Client: The target is UPF0102 protein DEQ75_02000 from Pseudomonadota, with this sequence: MTKSRKKAEWNGRMAEHLVALFYRIRGYRLLHRRYRCHGGEIDLIMTRRSTFAFIEVKWRARADTPLDAVLPGPRQRRRIRAAASHFLAGIGMMEPVCRFDIVILSGWLNWLIYADTD

The starting antibody Fv is: VH: QVHLVQSGSELKKPGASVKVSCKASGYTITRGAIKWVRQAPGQGLEWMGWIFEAIDGTAYAQGFTGRFVFSLDTSVDTAFLEISSLKTEDTGIYYCATIPIDPDSDSDEDLEEREVWGRGTLVTVSS VL: QSVLTQPPSASGTPGQSVNISCSGSSSNIGAGDVYWYQQLPGTAPKLLIYRNNNRPSGVPDRFSGSKSDTSASLAISGLRSEDEADYYCATWDKSLKAWLFGGGTKLTVL

Predicted structure:
Amino acid sequence: MTKSRKKAEWNGRMAEHLVALFYRIRGYRLLHRRYRCHGGEIDLIMTRRSTFAFIEVKWRARADTPLDAVLPGPRQRRRIRAAASHFLAGIGMMEPVCRFDIVILSGWLNWLIYADTD
Amino acid sequence: QVHLVQSGSELKKPGASVKVSCKASGYTITRGAIKWVRQAPGQGLEWMGWIFEAIDGTAYAQGFTGRFVFSLDTSVDTAFLEISSLKTEDTGIYYCATIPIDPDSDSDEDLEEREVWGRGTLVTVSS
Amino acid sequence: QSVLTQPPSASGTPGQSVNISCSGSSSNIGAGDVYWYQQLPGTAPKLLIYRNNNRPSGVPDRFSGSKSDTSASLAISGLRSEDEADYYCATWDKSLKAWLFGGGTKLTVL
């Protein structure tokens, strides 16, 4: 594993931890980190009251990278939805209130939060 | 490693109450919905409903909305089923079940594969 | 009467195959996934098949599930005496907003 790839993986994991902390301060509880299933994955699954938040975390190393290059495309959005459905079925929760959030970090101090993007 | 330990058999008269316990071991009771299932003697399984602390949620299946109450005591990782005004038709085995959620799991295992059942509590209601 | 209909009994001899049916409606099997549970005598139910055709680790591949339209089927090939148990289908019903169990099928291995 190259130094550059190892640093990128570390930054991604730290970004997920920081985003989880941000949501915890807002009253969310962490249910699962890095949920994977056949056909999809989600970075964070968190709950507050009766709402499930399915959160994708993106690290943007350069602030000048266009947002369209970082935001999930149609295929990734389907994978996120597939993973959410698998998780909910797996815990027996049918038809809960869900929201899909995208959090983009451009450096550790620049956050863009796209809440309820469904 | 994850276990649900249910309380022992109960013998009750009609009109009494019973409180069945379901204690989590190896995980925190709030990290999954607790489902309750009844099985009358020689009969099939009946889904009674669930309680899930993490979403402040409780649901009761039709037919279980009156005398049946689910609760949790998170200080001792225990779920409870209370049945009031017992009737002879309440006789049966009462199971609790859950799918534990581990926030940091990196297993390839699907969540359903983690499903755990208690061994059941026999409640006998007899004159 | 159960909303999900299963035959009350099924039988076979060791080495045979058997299918256990589960009939539902457009609001349950037709709209969602089917689960199968095995209940050995004197024990709690155990998940056998989830989301129509997936086997948990430790469940032999001679157990398989399928669904078509508003019906589901559990197939057991190469029957063994230890397969003698009660088998239940389960699914979510959108109209009733409830999980349902089928009535159960008692499998006898002769």

Consultant: The structures and binding effects discussed here are all inferred by computation, and none has been observed experimentally.

Client: Numbering each chain sequentially, with H: for heavy and L: for light, what does H:A54M do?

Consultant: It improves predicted binding. The alanine in CDR-H2 only grazes target R29, L31, T47 and R49, whereas methionine settles against R29 and L31. Its longer, flexible side chain probably fills space beside the leucine and the nonpolar stem of the arginine. Hydrogen bonds also appear from H:R31 to the backbone of target L31 and from the H:I55 backbone to target S50, although H:P103 loses its contact with target L31. This mutant becomes the template, the design on which further mutations are made.

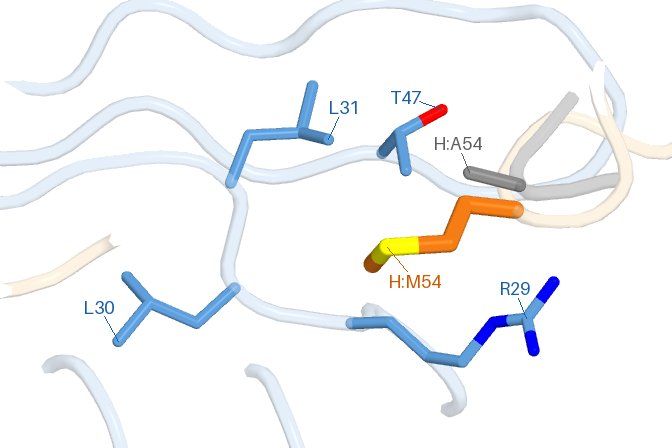
H:A54M is shown with the old side chain in gray, the new one in orange, and target R29, L30, L31 and T47 in blue. Dashes in these pictures mark polar contacts in a single prediction; the description keeps to bonds found in a majority of the models.

Client: What happens with H:R31G?

Consultant: Predicted binding is greatly reduced. In the template, this CDR-H1 arginine hydrogen-bonds to the backbone of target L30 and L31. Glycine has no side chain to make those bonds and may also loosen the loop. The mutant cannot be placed reliably on the target, so that explanation rests on the template's contacts. H:R31 stays.

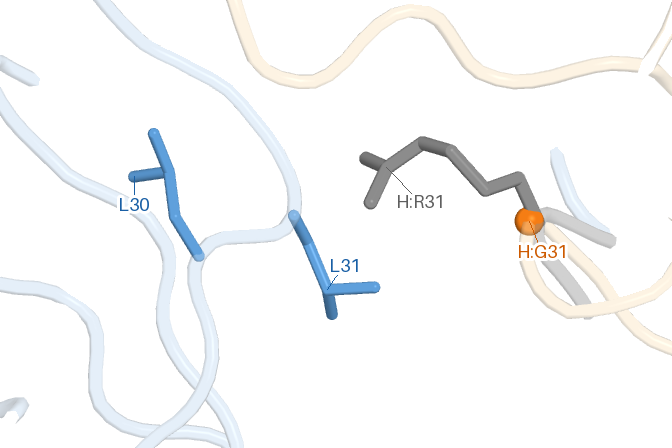
H:R31G is overlaid on the template's pose beside target L30 and L31.

Client: How about H:F52I?

Consultant: It sharply reduces predicted binding. The CDR-H2 phenylalanine lies against target M93, and an aromatic face is generally a good partner for methionine. The shorter, branched isoleucine may be unable to reproduce that fit, though there is no trustworthy model of the mutant complex to confirm it. The template keeps H:F52.

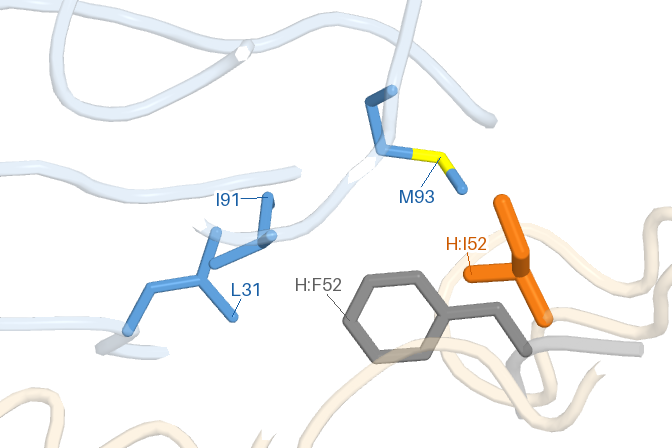
H:F52I is superimposed on the template's pose, with target L31, I91 and M93.

Client: What is the effect of H:I101Y, in CDR-H3?

Consultant: Predicted binding is reduced. Isoleucine touches both L31 and I91 on the target, while tyrosine keeps only L31. H:R31 also loses its hydrogen bonds to the target backbone. New contacts form, H:M54 with target T47, H:I55 with target R49 and H:I99 with target G90, but they apparently do not compensate. The larger ring probably fits this nonpolar patch poorly and shifts the neighboring loops, and the mutation is not kept.

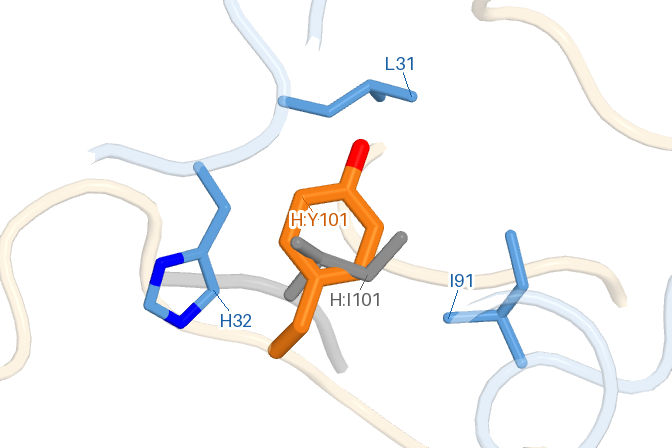
H:I101Y appears with target L31, H32 and I91.

Client: And H:R31N?

Consultant: This mutation reduces predicted binding. Asparagine makes no lasting contact with the target, so the bonds to the backbone of target L30 and L31 disappear, even as H:P103 regains its contact with target L31. Asparagine can donate hydrogen bonds but is probably too short to do so here. Together with the glycine mutant, this suggests that arginine's reach matters, and it remains in the template.

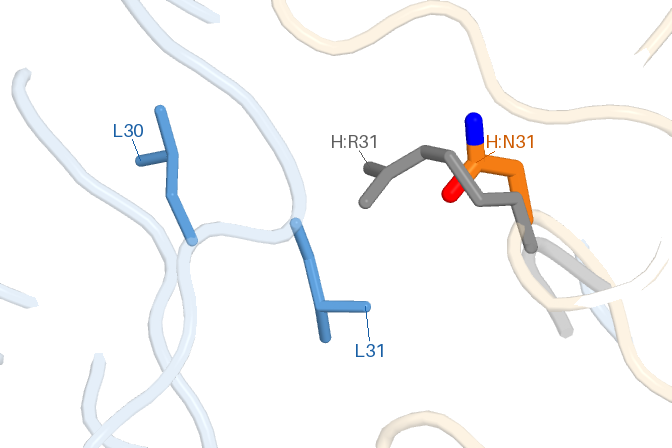
H:R31N is drawn next to target L30 and L31.

Client: How does H:M54F fare?

Consultant: There is a large reduction in predicted binding. Methionine rests against target R29 and L31, but with phenylalanine no dependable bound arrangement emerges. A rigid ring may be unable to follow a surface that methionine can bend along, although no mutant contacts are available to check that idea. H:M54 is retained.

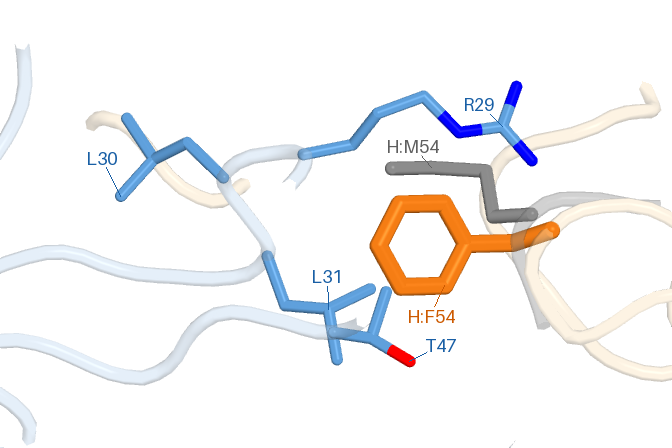
H:M54F is laid onto the template's pose near target R29, L30, L31 and T47.

Client: What about L:K94I, on the light chain?

Consultant: Predicted binding is strongly reduced. This CDR-L3 lysine only brushes target E95, and the mutant's position on the target is uncertain. Losing a positive charge near the glutamate could contribute, but so slight a contact does not explain so large an effect. The lysine stays.

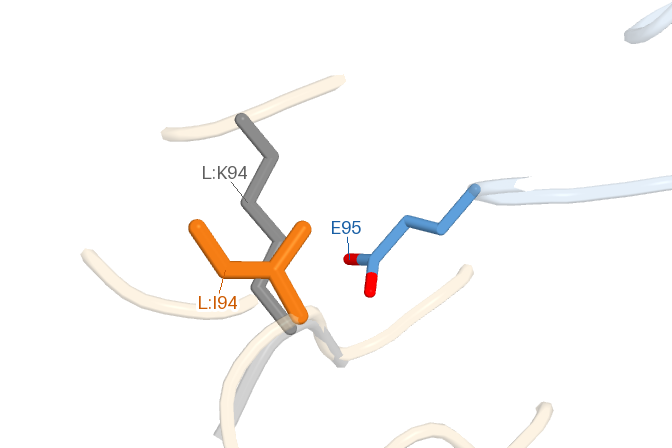
L:K94I is overlaid on the template's pose beside target E95.

Client: What does H:I101D do?

Consultant: It leaves predicted binding reduced. Aspartate touches target H32 and hydrogen-bonds to it, but gives up isoleucine's contacts with target L31 and I91. Elsewhere, H:I99 gains contact with target G90, and L:R51 loses its hydrogen bond to target H86. The new polar interaction seems a poor exchange for covering nonpolar side chains, especially given the cost of drawing a charge out of water. The template keeps isoleucine.

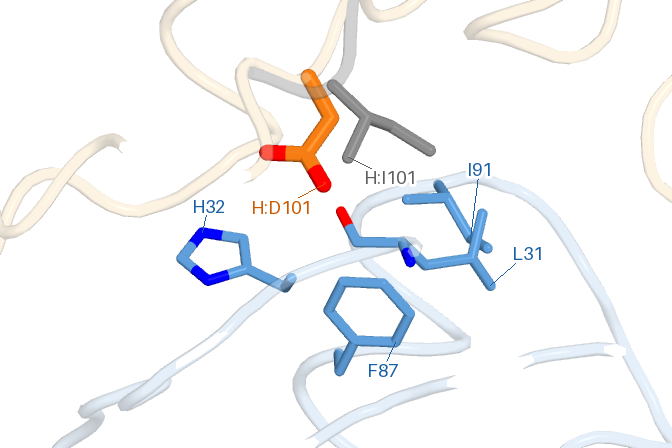
H:I101D is shown among target L31, H32, F87 and I91.

Client: How does H:W50Y compare with the template?

Consultant: Predicted binding is improved. Both aromatic residues lie against target M93, so the contact at this CDR-H2 position does not itself explain the gain. The differences are in CDR-H3, where H:I101 now reaches target F87 and the H:D102 backbone hydrogen-bonds to target H32. The smaller ring may let the neighboring loop seat more closely. The template now carries H:A54M + H:W50Y.

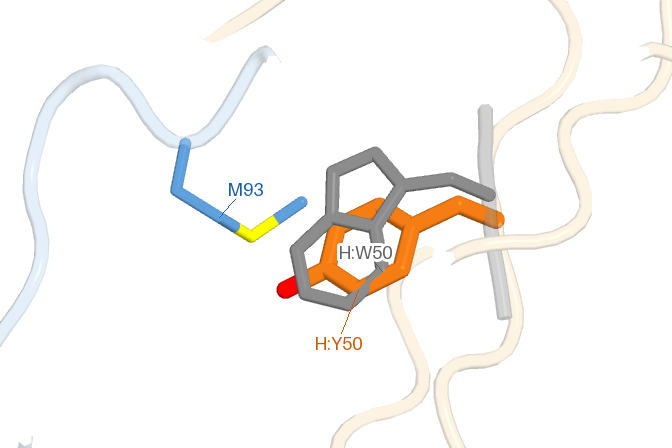
H:W50Y is drawn beside target M93.

Client: What comes of H:M54Y?

Consultant: The result is reduced predicted binding. Tyrosine still contacts target R29 and L31, but the backbone-to-backbone hydrogen bond between H:I55 and target S50 is lost, as is the template's bond from L:W92 to target E95. The ring may be accommodated only by displacing other parts of the interface. Both aromatic replacements thus point to a preference for a slimmer, flexible side chain, and methionine stays.

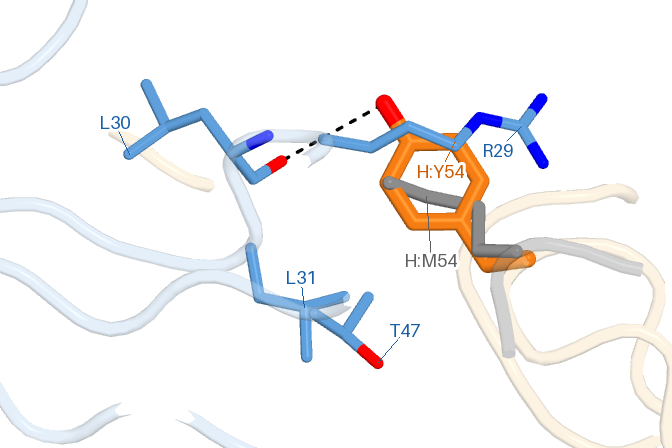
H:M54Y appears with target R29, L30, L31 and T47.

Client: And H:I101W?

Consultant: Predicted binding is reduced by a wide margin. Isoleucine contacts target L31, F87 and I91 in the current template, and tryptophan holds on to L31 alone. H:I55 picks up target M93 but loses its backbone pairing with target S50, and the bond from L:W92 to target E95 goes too. Tyrosine, aspartate and tryptophan all forfeit target I91, which suggests that this site suits a compact nonpolar side chain. H:I101 is kept.

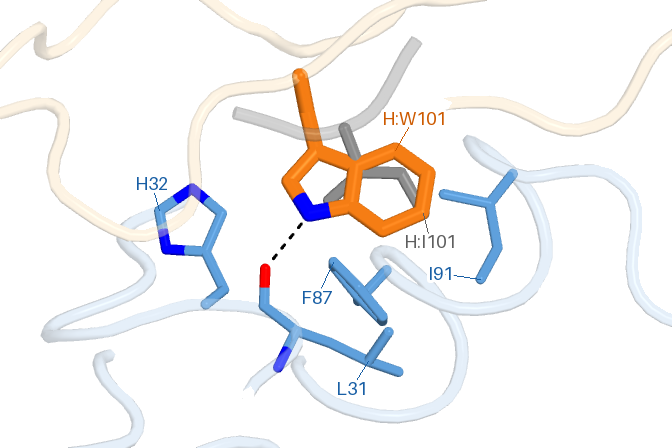
H:I101W is shown with target L31, H32, F87 and I91.

Client: What happens with H:I55Y?

Consultant: This mutation improves predicted binding. The CDR-H2 isoleucine lies against target T47 and F52. Tyrosine gives up T47 but spreads across target S50, T51, F52, M93 and P96. It preserves the backbone pairing with target S50, and its side chain also hydrogen-bonds to that residue's backbone. A broad ring with a polar tip plausibly suits this mixture of nonpolar surface and exposed backbone.

Nearby, H:F52 gains contact with target F52, and the H:D56 backbone bonds to target S50. L:W99 also bonds to the backbone of target G92, while the bond from H:D102 to target H32 is lost. H:I55Y joins the template.

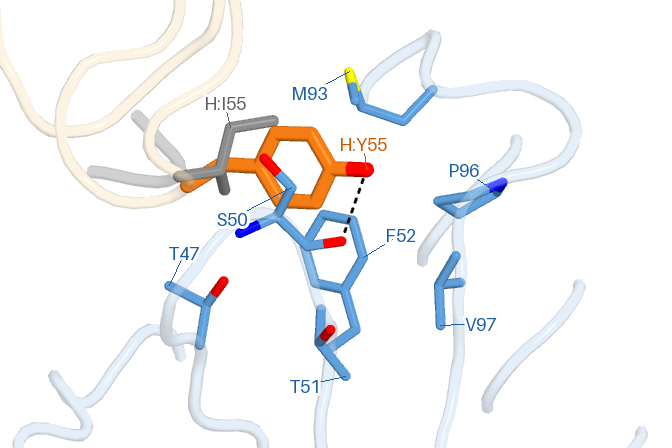
H:I55Y is drawn with target T47, S50, T51, F52, M93, P96 and V97.

Client: What is the effect of H:D104L?

Consultant: Predicted binding is essentially unchanged. The CDR-H3 aspartate forms a salt bridge with target R33, which leucine merely skims. The bridge may contribute little overall, as often happens when water competes for both charges. The template stays as it is.

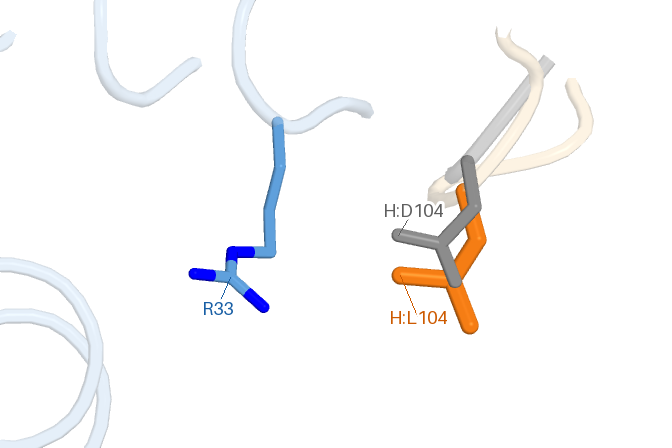
H:D104L appears next to target R33.

Client: How about H:E112H?

Consultant: It leaves predicted binding about the same. Either residue at this CDR-H3 position rests against target G90. Histidine adds a hydrogen bond to the backbone of target A89, and L:R51 gains one to the backbone of target H86. These may simply replace bonds to water, giving no clear net benefit. The mutation is not carried forward.

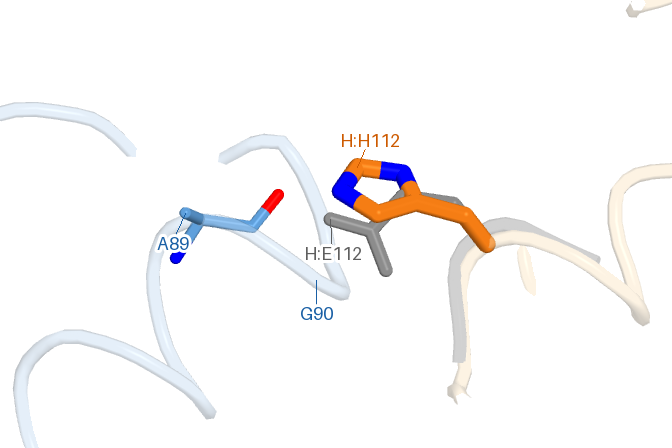
H:E112H is shown beside target A89 and G90.

Client: Which design comes out best overall?

Consultant: The one carrying H:W50Y + H:A54M + H:I55Y, all in CDR-H2. Its predicted binding is greatly improved over the starting design, and its interface is modelled with confidence. Its sequence is: VH: QVHLVQSGSELKKPGASVKVSCKASGYTITRGAIKWVRQAPGQGLEWMGYIFEMYDGTAYAQGFTGRFVFSLDTSVDTAFLEISSLKTEDTGIYYCATIPIDPDSDSDEDLEEREVWGRGTLVTVSS VL: QSVLTQPPSASGTPGQSVNISCSGSSSNIGAGDVYWYQQLPGTAPKLLIYRNNNRPSGVPDRFSGSKSDTSASLAISGLRSEDEADYYCATWDKSLKAWLFGGGTKLTVL

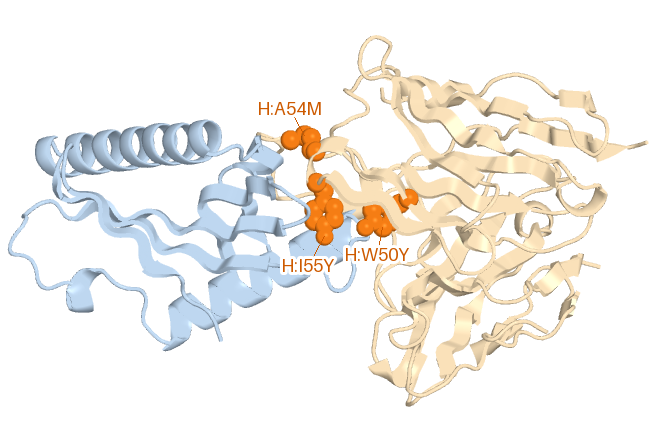
The whole final complex shows the target in pale blue and the binder in pale orange, with the side chains of H:W50Y + H:A54M + H:I55Y as orange spheres.

Client: So what does this target want from a binder?

Consultant: The predictions favor well-fitted nonpolar contacts supported by hydrogen bonds to the target backbone. Along the target strand from R29 to L31, they favor a long donor, arginine, at H:31 and a flexible methionine at H:54. A compact isoleucine at H:101 links target L31 to F87 and I91 on the helix. Around target M93 they favor aromatic rings: tyrosine over tryptophan at H:50, phenylalanine at H:52, and tyrosine at H:55, which also engages the backbone of target S50. Lysine is preferred to isoleucine at L:94, near target E95, though the reason is unclear.

The modelled interface also includes a salt bridge from H:E53 to target R29, along with contacts from H:P103, H:L111, L:W92 and L:W99, but no mutant tests their importance. H:104 and H:112 each tolerate the replacement tried, so a salt bridge or an extra hydrogen bond need not matter. The predictions argue against short side chains at H:31, isoleucine at H:52, aromatic rings at H:54, and bulky rings or a negative charge at H:101.